Designing a minibinder for 50S ribosomal protein L7ae

The target is 50S ribosomal protein L7ae from a candidate division KSB1 bacterium.

Target sequence: MLPENILPLLGLARRAGKIVIGHDAVRRVVREHGREILLIFAEDVAAAARRRVLYGATDVRQLTAATKQEWGNYWGRPEVGVFAVTDKNFAQGIFDKAGTAQDG

Starting binder: SGEERELTEIVEFLIEMTEDVIRTGDEVGGLAAILSERLVRSTGDEALRRAYRRAARATSADERRRYAREALYHLERIRAERRRRAA

The predicted pose of the binder on its target:
Amino acid sequence: MLPENILPLLGLARRAGKIVIGHDAVRRVVREHGREILLIFAEDVAAAARRRVLYGATDVRQLTAATKQEWGNYWGRPEVGVFAVTDKNFAQGIFDKAGTAQDG
Amino acid sequence: SGEERELTEIVEFLIEMTEDVIRTGDEVGGLAAILSERLVRSTGDEALRRAYRRAARATSADERRRYAREALYHLERIRAERRRRAA
């Protein structure tokens, strides 16, 4: 299920050029900007693929939500297993908003 | 229409984030600062800009809440004006 409370913020981040989609592009950004980004993984991403994206990274903010197909539909691709929010302020704000919704 | 939808989303998020500042007394976050500048740039609303900047520079939770309440007043006014135009 897509995390409805953060979808408009993801849209704003996309229009600002602050979304990177796909495993290879995300892995590059993790290496370059690990502390300043937010990673969002699909629930059904393979554990090996998740490990490859996170290889060598520490302290990177992460969320897991929705399926690859659901994120694919949202971003206009067949499937999306991972994407990154690459702006520090968007990343923190989205991460906080997602935590608030889960706490209730 | 895309820009107007974006501004409507920005107003709603700013209201929520400002209400959080009022409730908690916590510092104004970086995203709130970015979105407030985006909204001010579009509307020219100097009263909102001043209230947010004062909240951001406040040194106590009580001072911060006061300016956050002022910012919320202006955000709600902007939302009402936009709803009237959309009707």

All structures and binding outcomes here come from computer predictions of the interface, and none is measured.

1. The first mutant changes Phe13 to Val in helix 1 of the binder, where the ring lies against target Pro8 and Leu9. The modelled interface improves over the starting design, so this mutant becomes the reference, the best design so far, on which the next change is made and judged. Val13 touches only Leu9, and binder Leu31 loses its own contact with that residue. With fewer contacts, the reason for the gain is unclear.

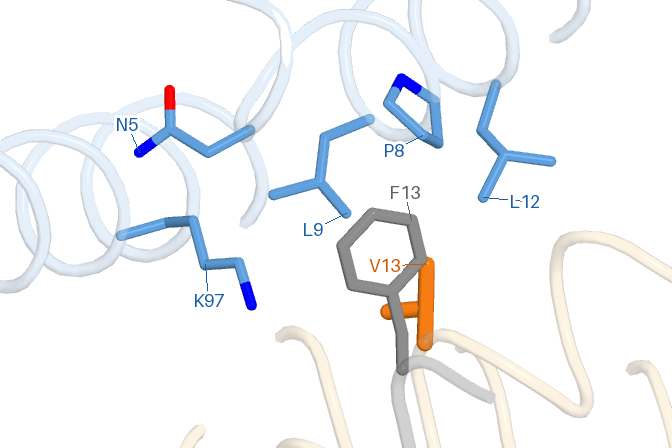
Phe13 to Val near target Pro8, Leu9 and Leu12, with the old side chain in gray, the new one in orange and target residues in blue. Throughout, dashed lines are the polar contacts of just the one model drawn; the text goes by what most predictions agree on, which may be fewer bonds.

2. Next is Glu6 to Arg, also in helix 1. The glutamate rests against target Arg15 and forms a salt bridge with it. By the model, this mutant is far less likely to bind, and it is dropped. It has no reliable bound arrangement from which to read contacts, but replacing an attractive charge pair with two positive charges is a plausible cause.

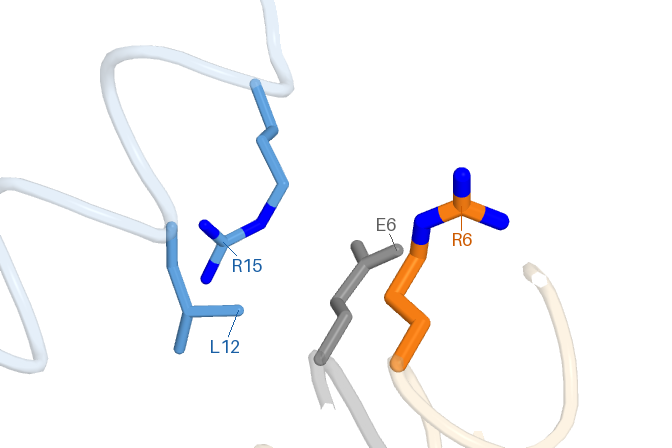
Glu6 to Arg, shown with target Leu12 and Arg15.

3. The same partner of target Arg15 now changes from Glu6 to Asp. This is predicted to be helpful and joins the reference. Asp6 keeps the salt bridge and touches target Leu12. Being one carbon shorter, it may hold the charge in place with less flexibility to lose on binding.

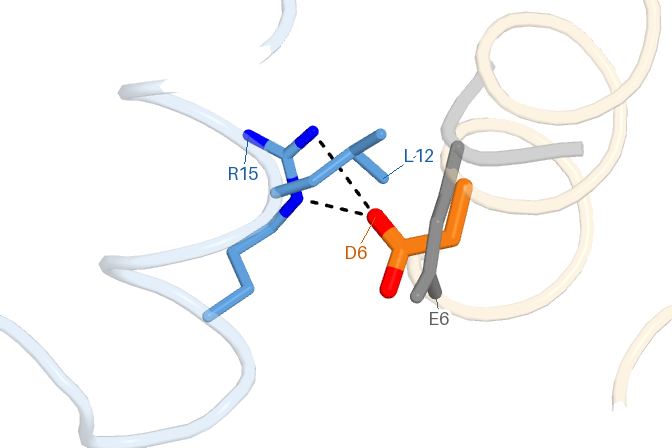
Glu6 to Asp, shown with target Leu12 and Arg15.

4. One helical turn along, the change is Glu9 to Val. This glutamate touches target Leu12 and makes another salt bridge with Arg15. The mutant is expected to be a stronger binder and becomes the reference. Val9 gives up the bridge but sits against target Pro8 and Leu12, while binder Leu35 also reaches Leu12. A compact hydrophobic group probably suits this nonpolar patch better, especially with Asp6 still there to pair with Arg15.

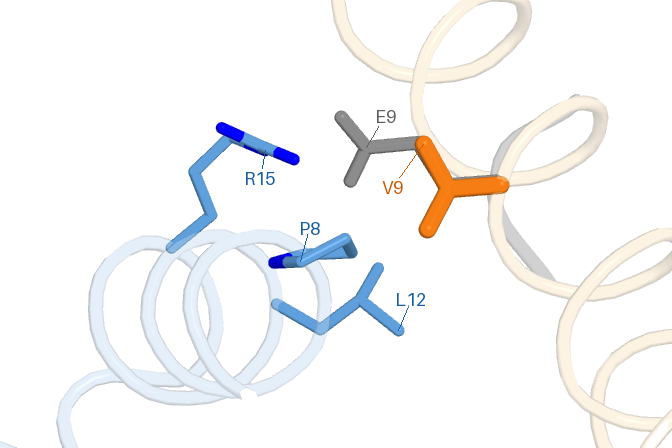
Glu9 to Val beside target Pro8, Leu12 and Arg15.

5. In helix 2 of the binder, Ile34 to Ala shortens a side chain that leans on target Asn89. The modelled interface deteriorates sharply, so Ile34 stays. Alanine only grazes Asn89, and binder Leu35 loses touch with target Leu12. In this background, the isoleucine may help seat helix 2 against the target.

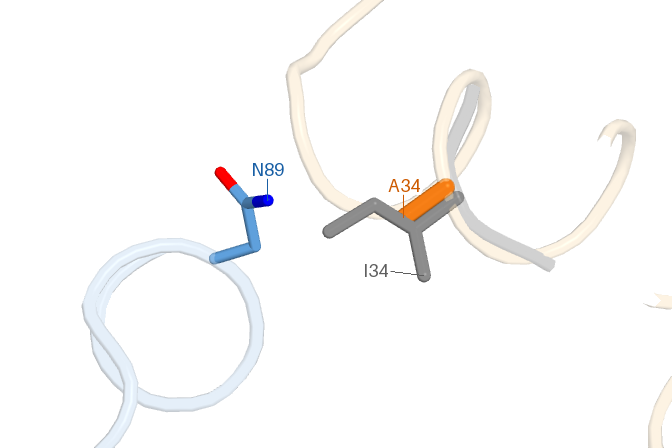
Ile34 to Ala beside target Asn89.

6. Val9 to Tyr puts an aromatic ring where the valine meets target Pro8 and Leu12. The change is predicted to be very harmful and is not kept. Tyr9 touches target Pro8 and Leu9 but misses Leu12. Binder Val13 also loses target Leu9, and binder Leu35 loses Leu12. The ring seems too large for this spot, disturbing its neighbours' contacts as well as its own.

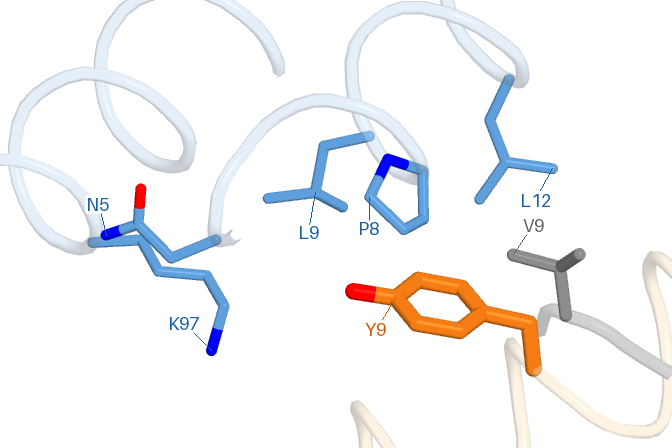
Val9 to Tyr, with target Pro8, Leu9 and Leu12 among the residues drawn.

7. Met17 to Gln alters a helix 1 residue that has no consistent contact with the target. The change is predicted to be harmless, though without clear benefit, and the reference keeps Met17. Gln17 also stays clear of the target, which probably explains the indifference. Binder Ile34 picks up a contact with target Phe90, to no evident effect.

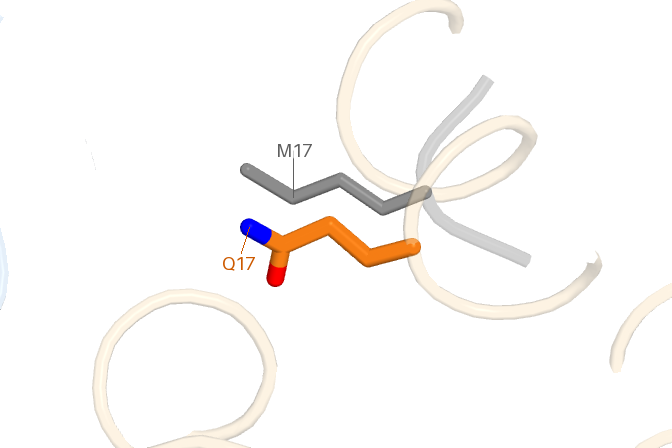
Met17 to Gln, with no target residue near enough to draw.

8. This mutant combines Val13 to Tyr and Asp20 to Asn in helix 1 with Glu76 to Arg in helix 4. Of the old residues, only Val13 regularly touches the target, at Leu9. The model finds the mutant more likely to bind, and all three changes enter the reference. Tyr13 keeps the Leu9 contact, Asn20 and Arg76 make no lasting contact, and binder Leu35 loses target Leu12. The ring might cover Leu9 better, or the two changes that make the binder less negative might matter, but their effects cannot be separated.

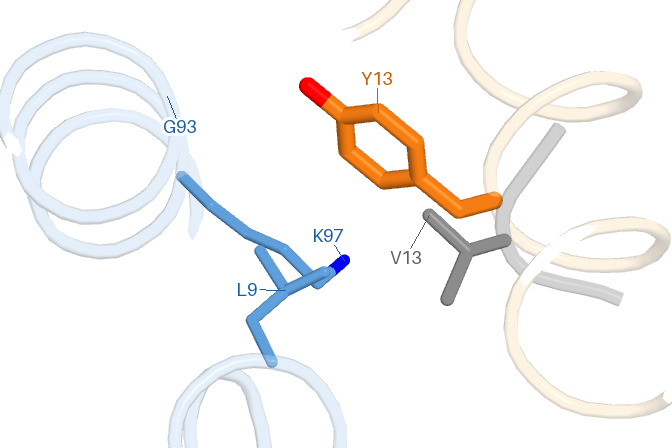
Val13 to Tyr near target Leu9, Gly93 and Lys97.

9. Leu31 to Phe enlarges a helix 2 residue that nestles among target Leu9, Asn89, Phe90 and Gly93. The mutant is expected to be a weaker binder, and the leucine is retained. Phe31 touches the same residues, and binder Leu35 even regains target Leu12, so the contacts alone do not explain the loss. A flat, rigid ring may fit this site less comfortably than a branched aliphatic chain.

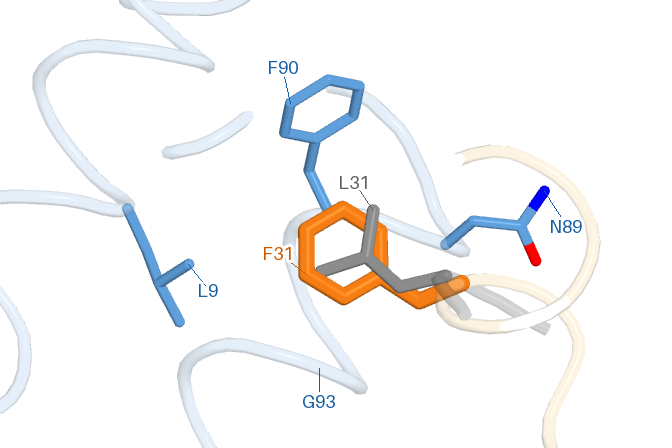
Leu31 to Phe among target Leu9, Asn89, Phe90 and Gly93.

10. Tyr13 to Arg replaces the binder's ring lying against target Leu9. The modelled interface deteriorates badly, and Tyr13 remains in the reference. Arg13 still touches Leu9, but brings its positive charge close to target Lys97. Repulsion is the likely problem, and one that Phe, Val and Tyr all avoid here.

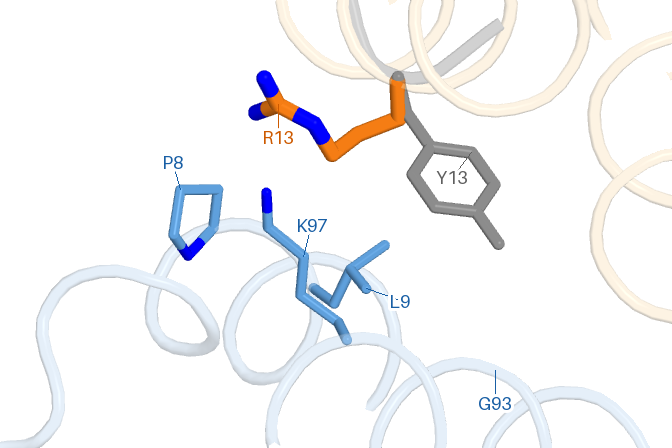
Tyr13 to Arg near target Pro8, Leu9, Gly93 and Lys97.

11. Three binder changes come together: Glu16 to Ile in helix 1, and Leu31 to Asn and Ile34 to Arg in helix 2. Glu16 forms a salt bridge with target Lys97, Leu31 meets target Leu9, Asn89, Phe90 and Gly93, and Ile34 rests on Asn89. This mutant is much less likely to bind, by the model, and all three changes are discarded. No dependable docking emerges. Losing a charge pair while making two hydrophobic contact residues polar could account for that, though no single change can be blamed.

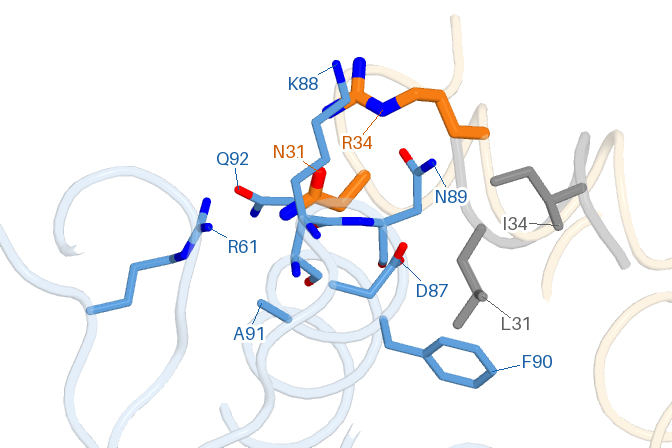
Leu31 to Asn and Ile34 to Arg, overlaid on the reference's pose near target Asn89, Phe90 and their neighbours.

12. Leu31 to Val shortens the binder side chain that spans target Leu9, Asn89, Phe90 and Gly93. The result is expected to be a much weaker binder, so the reference stands. Val31 holds on to Asn89 and Phe90 but no longer reaches Leu9 or Gly93. Taken with the Phe mutant, this suggests that the site needs leucine's length and shape, and that hydrophobicity alone is not enough.

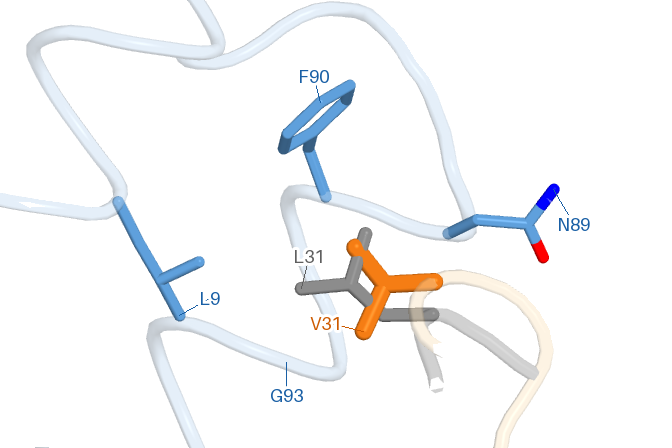
Leu31 to Val among target Leu9, Asn89, Phe90 and Gly93.

13. Asp6 to Gln removes the charge from a binder residue that touches target Leu12 and Arg15 and makes a salt bridge with the latter. The modelled interface is about as good as before, and Asp6 is kept. Gln6 touches both residues without the bridge. The charge pair therefore seems dispensable, perhaps because a long polar side chain can lie along Arg15 well enough to compensate.

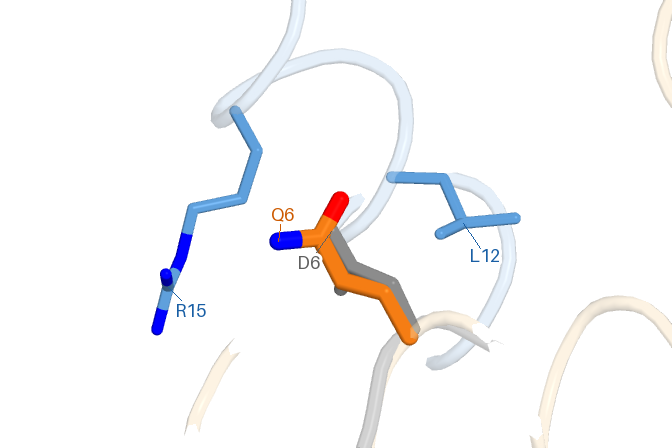
Asp6 to Gln, shown with target Leu12 and Arg15.

14. Asp6 to Met puts a hydrophobic chain in place of the same acid beside target Leu12 and Arg15. This is predicted to be highly harmful and is set aside. Met6 turns up against target Ala16, Lys18, Asp87 and Phe90, which points to a different placement of the binder. Without a polar group facing Arg15, the original arrangement may lose its advantage.

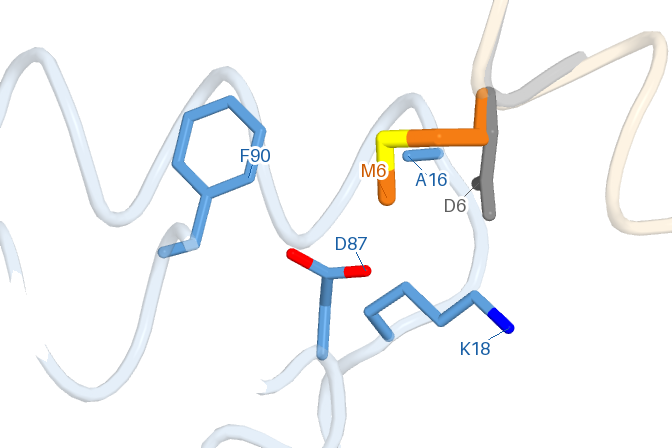
Asp6 to Met near target Ala16, Lys18, Asp87 and Phe90, with the old binder overlaid on the new pose.

15. Ile34 to Ala is made in the current reference, where the isoleucine still contacts target Asn89. The modelled interface improves, and Ala34 is carried forward. As in mutant 5, the alanine hardly reaches Asn89, yet the outcome is the opposite. The binder has since acquired Tyr13, Asn20 and Arg76, and its Leu35 no longer has a contact with target Leu12 to lose. That may remove the earlier penalty, but it does not explain the gain.

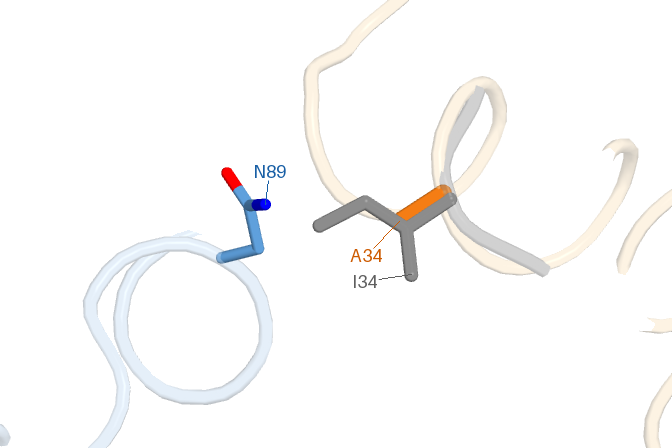
Ile34 to Ala beside target Asn89, in the binder carrying Tyr13.

16. Asp6 to Asn swaps the acid for an amide of similar size, at the binder position that touches target Leu12 and forms the salt bridge with Arg15. The mutant is expected to be a far weaker binder, and Asp6 stays. Asn6 touches both residues and hydrogen bonds to Arg15, so the size of the loss is surprising. A short side chain may need the full charge while the longer Gln manages without it, although Gln was tried before Ala34 was introduced.

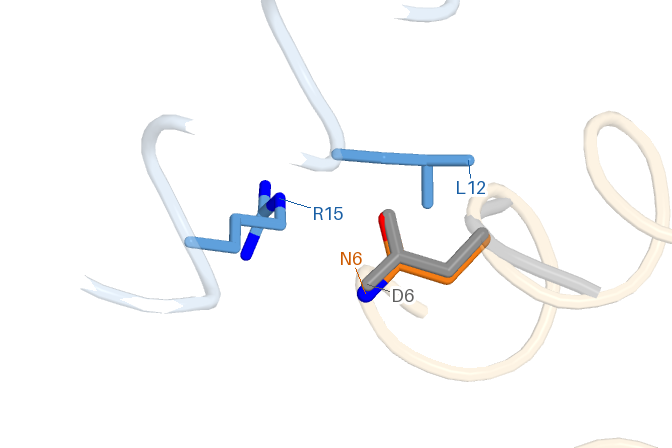
Asp6 to Asn, shown with target Leu12 and Arg15.

The best design overall is mutant 15, which carries Asp6, Val9, Tyr13, Asn20, Ala34 and Arg76. It is predicted to be a much stronger binder than the starting design, and its interface is modelled with confidence.

Final binder: SGEERDLTVIVEYLIEMTENVIRTGDEVGGLAAALSERLVRSTGDEALRRAYRRAARATSADERRRYAREALYHLRRIRAERRRRAA

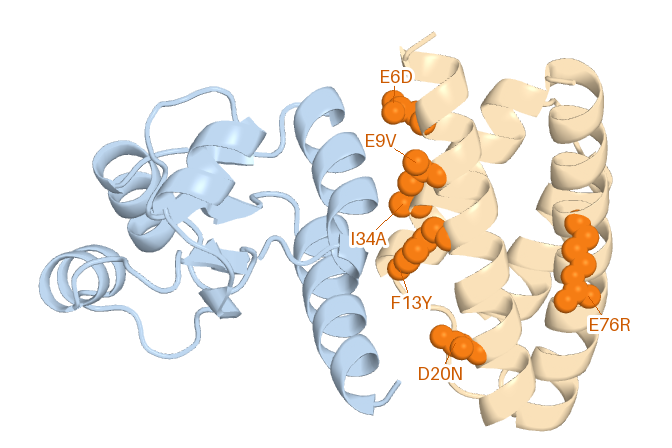
The final complex, with the target in pale blue, the binder in pale orange and side chains that differ from the start as orange spheres.

For this target, the predictions favor hydrophobic side chains of well-matched size over its helical patch of Pro8, Leu9, Leu12, Phe90 and Gly93, with acids at the edges. In binder helix 1, compact Val9 covers target Pro8 and Leu12, and Ile10, never varied, also contacts Leu12. Position 13 suits an uncharged residue against target Leu9, with the final Tyr also touching Lys97. In helix 2, Leu is the preferred residue at position 31, spanning target Leu9, Asn89, Phe90 and Gly93, while the choice between Ile and Ala at 34 depends on the rest of the binder. Asp6 pairs with target Arg15, with Gln a comparable substitute where it was tried. Glu16 pairs with target Lys97, though its contribution was never isolated.

The predictions argue against positive charge at binder positions 6 and 13, Met or Asn at 6, a bulky ring at 9, and either Val or Phe at 31.